# Nanobody design against a YolD-like protein

The target is a YolD-like family protein from Priestia.

Target sequence: MEQINFTFIKALHTNKQIYLTYYKNGQRITQTGFLQFVDSLGNLFVFIDKVFELKNKMKLSELIDVRFV

Starting nanobody, numbered sequentially like the target: QVQLQESGGGLVQPGGSLRLSCAASGTGSNVDSMGWYRQAPGKERELVASIYRGFPAYYAESVEGRFTISRDNVKNTLYLQMNSLKPEDTAMYYCRDRFSGSWGQGTQVTVSS

Computed backbone of the complex, before any changes:
């Protein structure tokens, strides 16, 4: 709920590069890249990592923070 | 292949209004995630307004409260209602389909007394 805030919405619409922080196996991980797709009802988003350019499907419930680069 | 055609631009006095249209066609076209951009002479192309299904519409700060983005899924057309136009709104306006990355050829808006 917290993670779908103004910063997230702006990042989605502008498609600008972000730092994404999320939980994975109890650890906080930060990556840079772009939001490609979001389905809030399905608890899903797709993030394209800057380094590998691979699509990463993630749960919105695992998202901690979004900041612009 | 998505094809986009803008229309509705023109010359208008400050304080006036225009409604831009962007007709989308081609395989996989829809108006669920599209935006309007503009480019004034000597400036970079900037996002003005956009729609993403399931989320509030986004507006650049410079146009908030004056411009309204909308869509017609039957006509497969995106609209930009532009009210209270200012000389600073003078630019070539483009629509863009986010998922295909396609752009229209643009429609000129000129706001001058």
């Amino acid at each position: 709920m917290e993670q779908i805030n103004f910063t997230f919405i702006k990042a989605l619409h502008t498609n600008k590069q972000i730092y994404l922080t999320y939980y994975k196996n109890g650890q906080r991980i930060t990556q840079t890249g772009f939001l490609q797709f979001v389905d809030s009802l399905g608890n899903l988003f797709v993030f394209i990592d800057k380094v590998f350019e691979l699509k990463n499907k993630m749960k919105l419930s695992e998202l901690i923070d979004v900041r612009f680069v | 292949q998505v094809q986009l055609q803008e229309s509705g631009g023109g010359l208008v006095q400050p304080g006036g209004s225009l409604r831009l249209s962007c007709a989308a066609s081609g395989t996989g076209s829809n108006v669920d995630s599209m935006g309007w951009y503009r480019q004034a002479p000597g400036k970079e192309r900037e996002l003005v307004a956009s729609i993403y299904r399931g989320f509030p519409a986004y507006y650049a700060e410079s146009v908030e409260g004056r411009f309204t983005i909308s869509r017609d899924n039957v006509k497969n057309t995106l609209y930009l209602q532009m009210n209270s136009l200012k000389p600073e709104d003078t630019a070539m306006y483009y629509c863009r389909d986010r998922f295909s990355g396609s752009w229209g050829q643009g429609t000129q808006v000129t706001v001058s007394s």

All structures and binding outcomes here are computed predictions, and none has been measured.

## Step 1

The binder's Y58, in CDR2, packs against the target's K10, H13 and T14. What follows from changing Y to L at position 58?

Predicted binding is reduced, and the variant has no reliable placement. Leucine probably cannot cover this helical surface as a broad ring does.

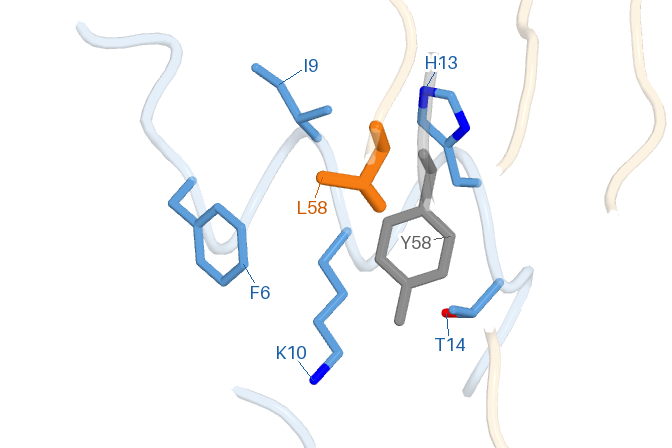
Y to L at position 58 near target K10, H13 and T14, with the old side chain gray, the new one orange and target residues blue. In every panel, a dashed line is a polar contact in that particular model; some don't hold up in repeat predictions, and the text doesn't count them.

## Step 2

In CDR3, R98 touches target L12 and hydrogen-bonds to the backbone of L12 and L35. How does R to T at position 98 fare?

It ranks lower, with an uncertain binding mode. Threonine is likely too short to reach the backbone oxygens that arginine engages.

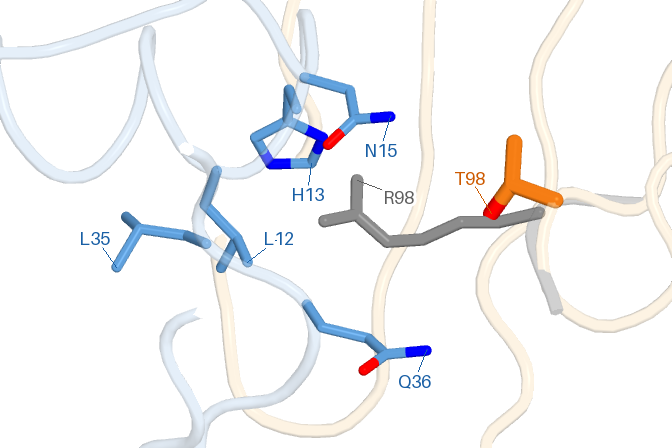
R to T at position 98, with target L12 and L35.

## Step 3

F55 in CDR2 rests on target I4, F8, L12 and V38. What does F to Y at position 55 do?

The calculation disfavors it and settles on no clear complex. The added hydroxyl may be costly to bury among nonpolar side chains.

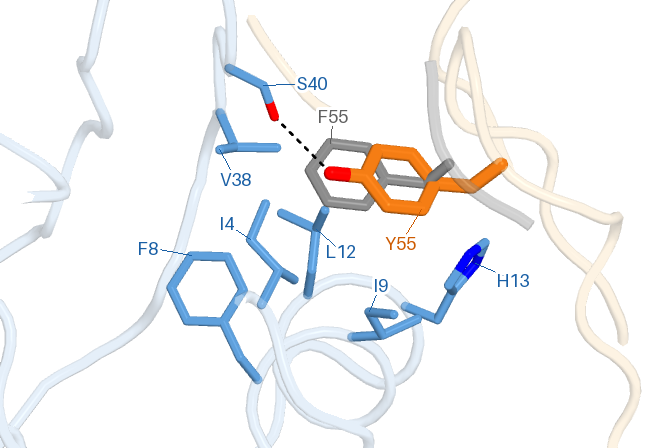
F to Y at position 55, with target I4, F8, L12 and V38.

## Step 4

I51 in CDR2 only grazes target H13. Does I to V at position 51 matter?

Predicted binding is essentially unchanged, so the starting design stays. Valine grazes H13 too, suggesting that the removed carbon contributes little.

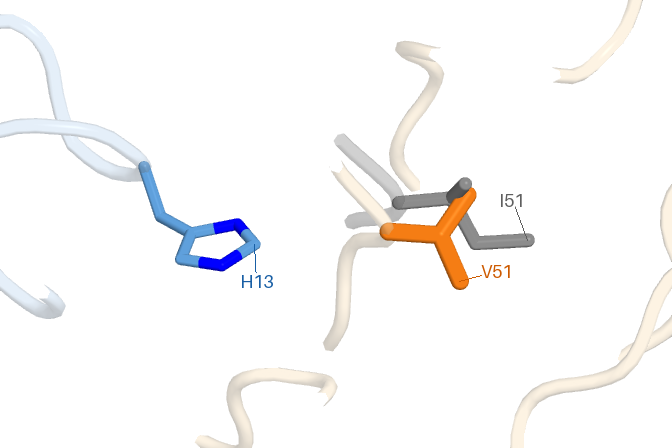
I to V at position 51, with target H13.

## Step 5

S33 in CDR1 has no steady contact. Y52 in CDR2 packs on target L12 and F37 and hydrogen-bonds to V38's backbone, while F99 in CDR3 meets target F37. What about S to G at position 33, Y to F at position 52 and F to L at position 99?

Predicted binding is improved, and all three changes are carried forward. G33 brushes target F37, F52 packs against L12, H13, F37 and V38, and L99 keeps F37 while its backbone bonds to K55.

Elsewhere, the binder's R53 gains target L41 and R98 gains a backbone bond to Q36, while L47 loses T14 and F55 loses F8 and L12. Closer nonpolar packing may explain the gain, but no single change can be credited.

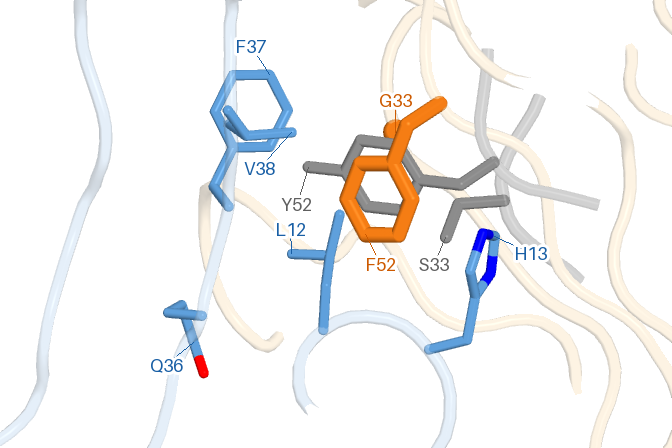
Y to F at position 52 and S to G at position 33, with target L12, H13, F37 and V38.

## Step 6

R98 now bonds to the target backbone at L12, L35 and Q36, and S100 skims target Q36 and K55. How do R to I at position 98 and S to Y at position 100 compare with the best design so far?

They rank far lower, without a dependable structure. Isoleucine cannot make arginine's side-chain hydrogen bonds, though tyrosine's bulk could also contribute.

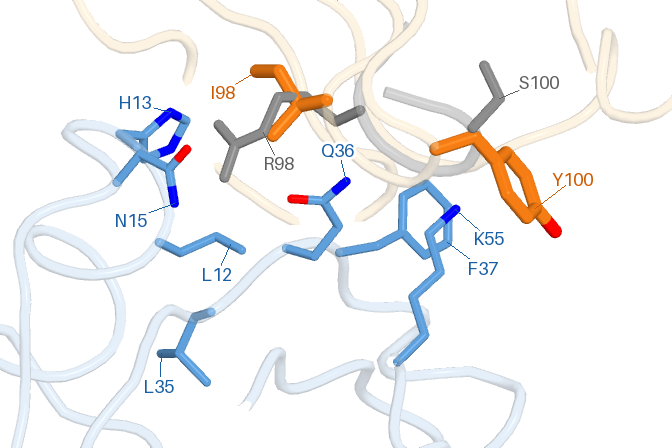
R to I at position 98 and S to Y at position 100, with target L12, L35, Q36 and K55.

## Step 7

The binder's G33 lies lightly against target F37. What is the effect of G to A at position 33?

Predicted binding is reduced, and the docking becomes uncertain. So faint a contact explains little, but space may be tight or the loop may benefit from glycine's flexibility.

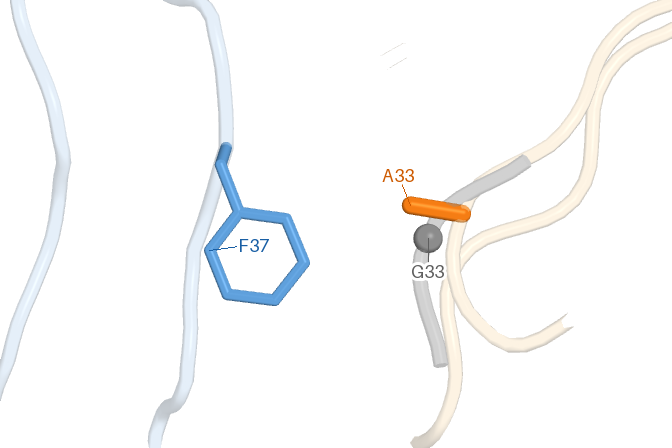
G to A at position 33, with target F37.

## Step 8

D32 in CDR1 grazes target F37, F52 contacts the patch around it, and R53 in CDR2 touches target L41 and forms a salt bridge with D39. What comes of D to T at position 32, F to L at position 52 and R to H at position 53?

The calculation strongly disfavors them, finding no trustworthy arrangement. Losing the ring could loosen packing, and mostly neutral histidine would replace the salt bridge poorly.

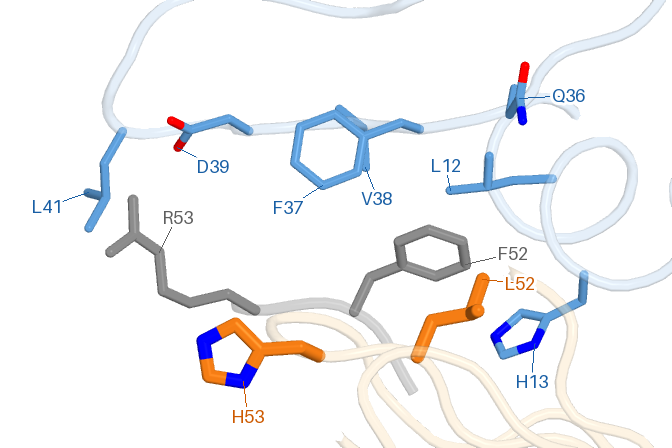
F to L at position 52 and R to H at position 53, with target F37, D39 and L41.

## Step 9

L99 packs on target F37, and its backbone bonds to K55. How does L to V at position 99 rank?

It ranks lower, with its position unresolved. Valine is shorter and branches nearer the backbone, so it may reach F37 poorly.

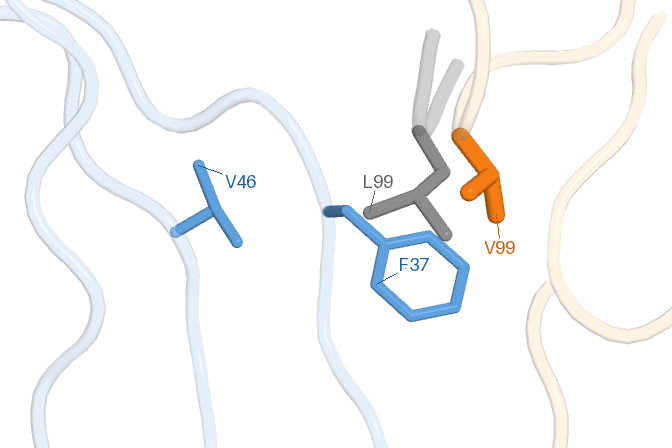
L to V at position 99, with target F37 and V46.

## Step 10

G101 in CDR3 makes only glancing contact with target Q36. What happens with G to M at position 101?

Predicted binding is greatly improved, and this becomes the best design so far. M101 packs against target Q36 and I48, its flexible, nonpolar side chain apparently covering strand surface that glycine left open. The binder's L99 also gains target V46 and F55 regains F8, while Y58 loses T14.

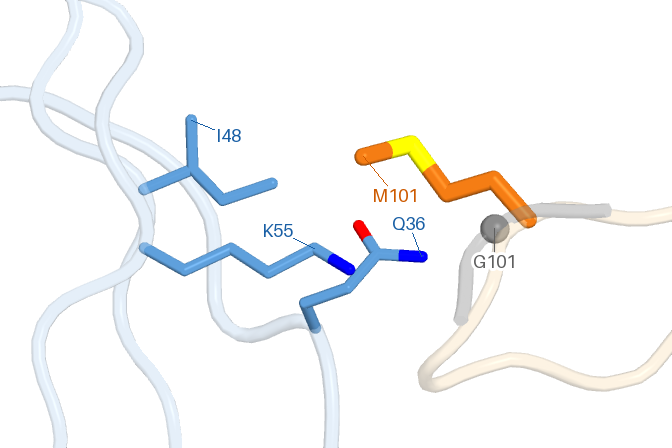
G to M at position 101, with target Q36 and I48.

## Step 11

G33 still brushes target F37, and R98 still bonds to the target's backbone. What do G to I at position 33 and R to Y at position 98 bring?

The pair ranks far lower and yields no credible complex. Isoleucine may crowd F37, and tyrosine is unlikely to reproduce arginine's hydrogen bonds.

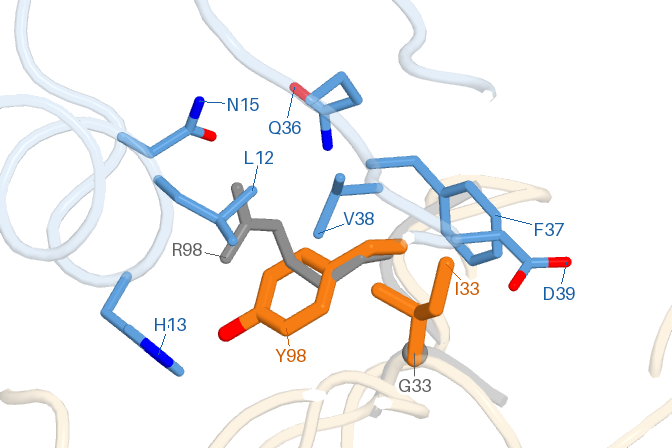
R to Y at position 98 and G to I at position 33, with target L12, Q36 and F37.

## Step 12

F55 now contacts target I4, F8, I9, V38 and S40, and Y58 rests on target H13. How do F to D at position 55 and Y to P at position 58 fare?

Predicted binding is sharply reduced, with no reliable placement. Aspartate would put charge into a greasy patch, while proline removes the aromatic ring and may distort the backbone.

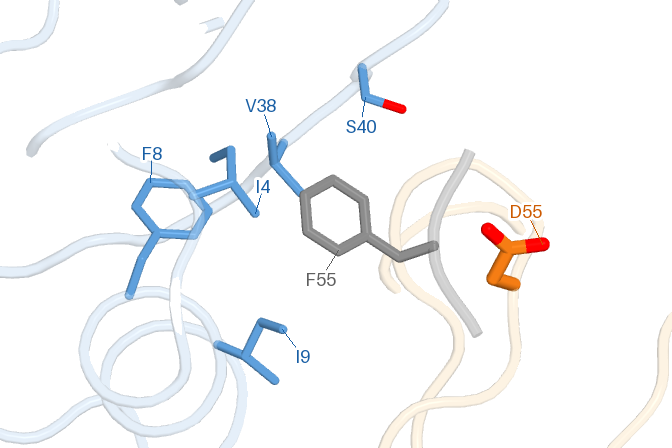
F to D at position 55, with target I4, F8, I9 and V38.

## Step 13

V31 in CDR1 has no steady contact, while F55 covers that same largely nonpolar patch. What results from V to T at position 31 and F to L at position 55?

The calculation favors the pair, and both are kept. T31 also lacks steady contact. L55 retains target I4, I9, V38 and S40 but not F8, and R98 loses a contact with target N15. Leucine may fit more comfortably, though the contacts do not explain the gain or separate the changes.

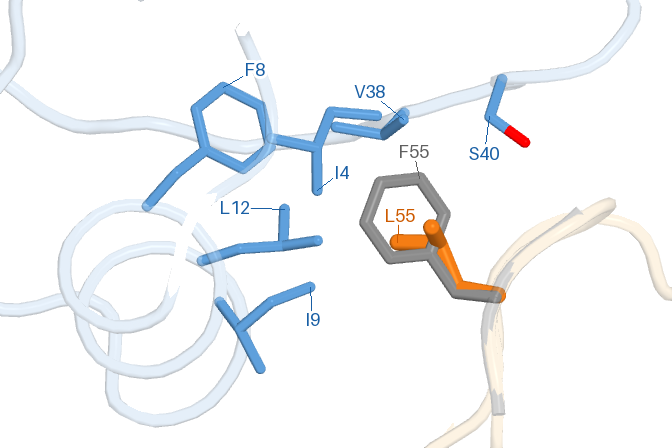
F to L at position 55, with target I4, I9, V38 and S40.

## Step 14

R53 pairs with target D39 and touches L41, and the backbones of R53 and G54 bond to target S40. What follows R to D at position 53 and G to F at position 54?

The variant ranks far lower, its binding mode unclear. Aspartate probably repels D39, and phenylalanine may disturb the turn that meets S40.

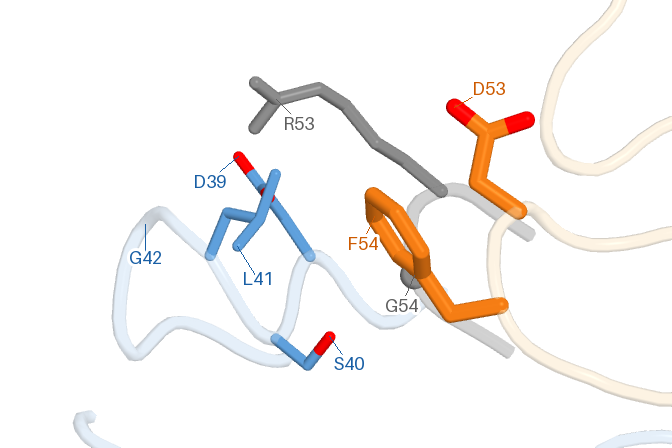
R to D at position 53 and G to F at position 54, with target D39, S40 and L41.

## Step 15

G33 grazes target F37, and M101 lies against target Q36 and I48. What about G to D at position 33 and M to G at position 101?

Predicted binding is much reduced, and no convincing structure emerges. Glycine gives up the packing gained in step 10, and a charge beside F37 may add to the loss.

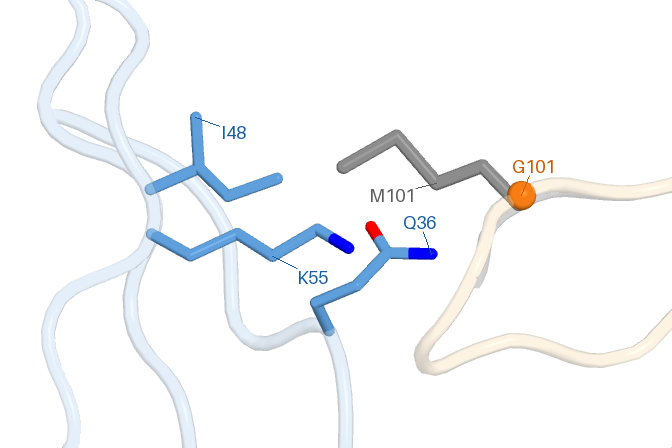
M to G at position 101, with target Q36 and I48.

## Step 16

F52 contacts target L12, H13, F37 and V38, Y58 contacts target I9 and H13, and S100 skims target K55. How do F to R at position 52, Y to T at position 58 and S to G at position 100 rank?

They rank far lower, with uncertain docking. Plausible causes are arginine's charge on a nonpolar patch and threonine's limited reach.

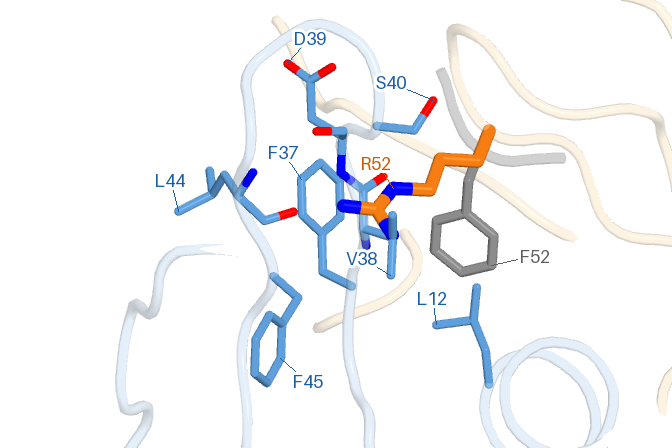
F to R at position 52, with target L12, F37 and V38.

## Step 17

F52 holds that same patch, R98 bonds to the target's backbone, and L99 packs on target F37 and V46. What comes of F to Y at position 52, R to L at position 98 and L to R at position 99?

The combination is strongly disfavored and has no dependable placement. Swapping arginine and leucine probably mismatches both sites, and the new hydroxyl may contribute.

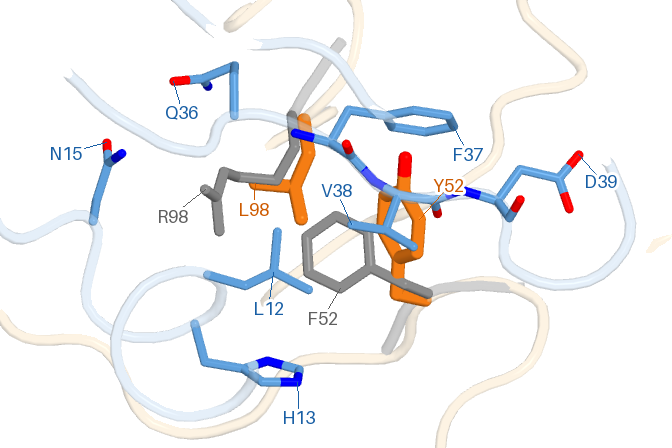
F to Y at position 52 and R to L at position 98, with target L12, Q36 and F37.

## Step 18

With F52 against target L12, H13, F37 and V38, what does F to Y at position 52 do alone?

Predicted binding is greatly reduced. Y52 touches the same residues but lacks its original hydrogen bond to V38, and the binder's L55 loses target I9. In this setting the hydroxyl may be buried without a partner, although the similar contacts hardly explain so large a drop.

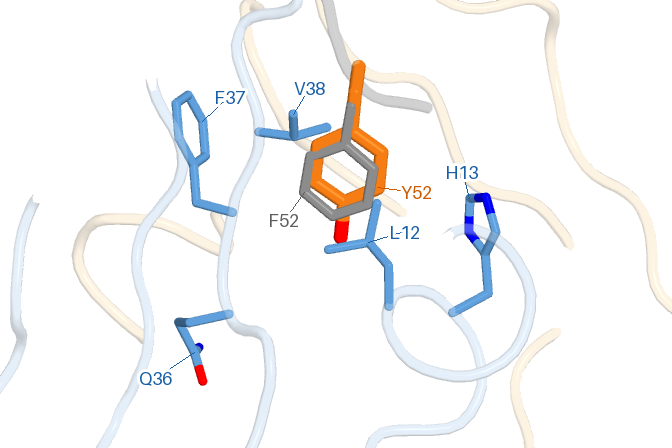
F to Y at position 52, with target L12, H13, F37 and V38.

## The resulting design

The best design overall comes from step 13. It carries T31, G33, F52, L55, L99 and M101, ranks far above the start and has a confidently predicted interface.

Final sequence: QVQLQESGGGLVQPGGSLRLSCAASGTGSNTDGMGWYRQAPGKERELVASIFRGLPAYYAESVEGRFTISRDNVKNTLYLQMNSLKPEDTAMYYCRDRLSMSWGQGTQVTVSS

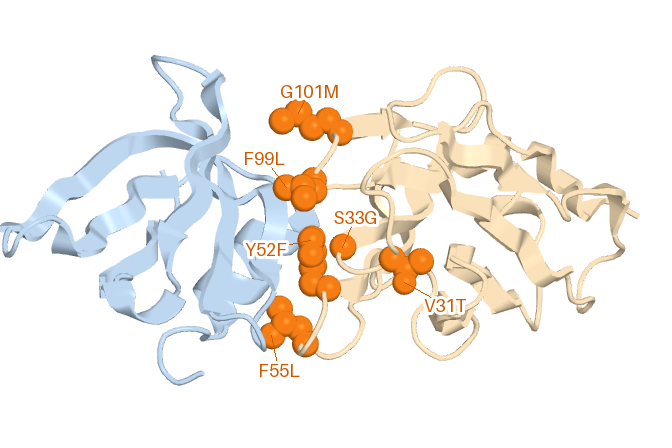
The final complex, with the target pale blue, the binder pale orange and side chains that differ from the start as orange spheres.

## What this target wants

The predictions favor nonpolar packing from CDR2 and CDR3: phenylalanine at binder position 52 against target L12, H13, F37 and V38, leucine at 55 against I4, I9 and V38, leucine at 99 against F37 and V46, and methionine at 101 against Q36 and I48. Tyrosine at 58 covers the target's helix at I9 and H13.

They also favor keeping polar anchors. The binder's R98 bonds to the target backbone at L12, L35 and Q36, and R53 pairs with target D39, though R53 is only ever changed alongside other residues. Glycine suits position 33, and the backbone of G54 meets target S40.

The calculations argue against an added hydroxyl at 52 or 55, smaller side chains at 58 or 99, replacing R98, or enlarging G33. Combined changes also warn against charge on the nonpolar patches and an acidic residue facing target D39.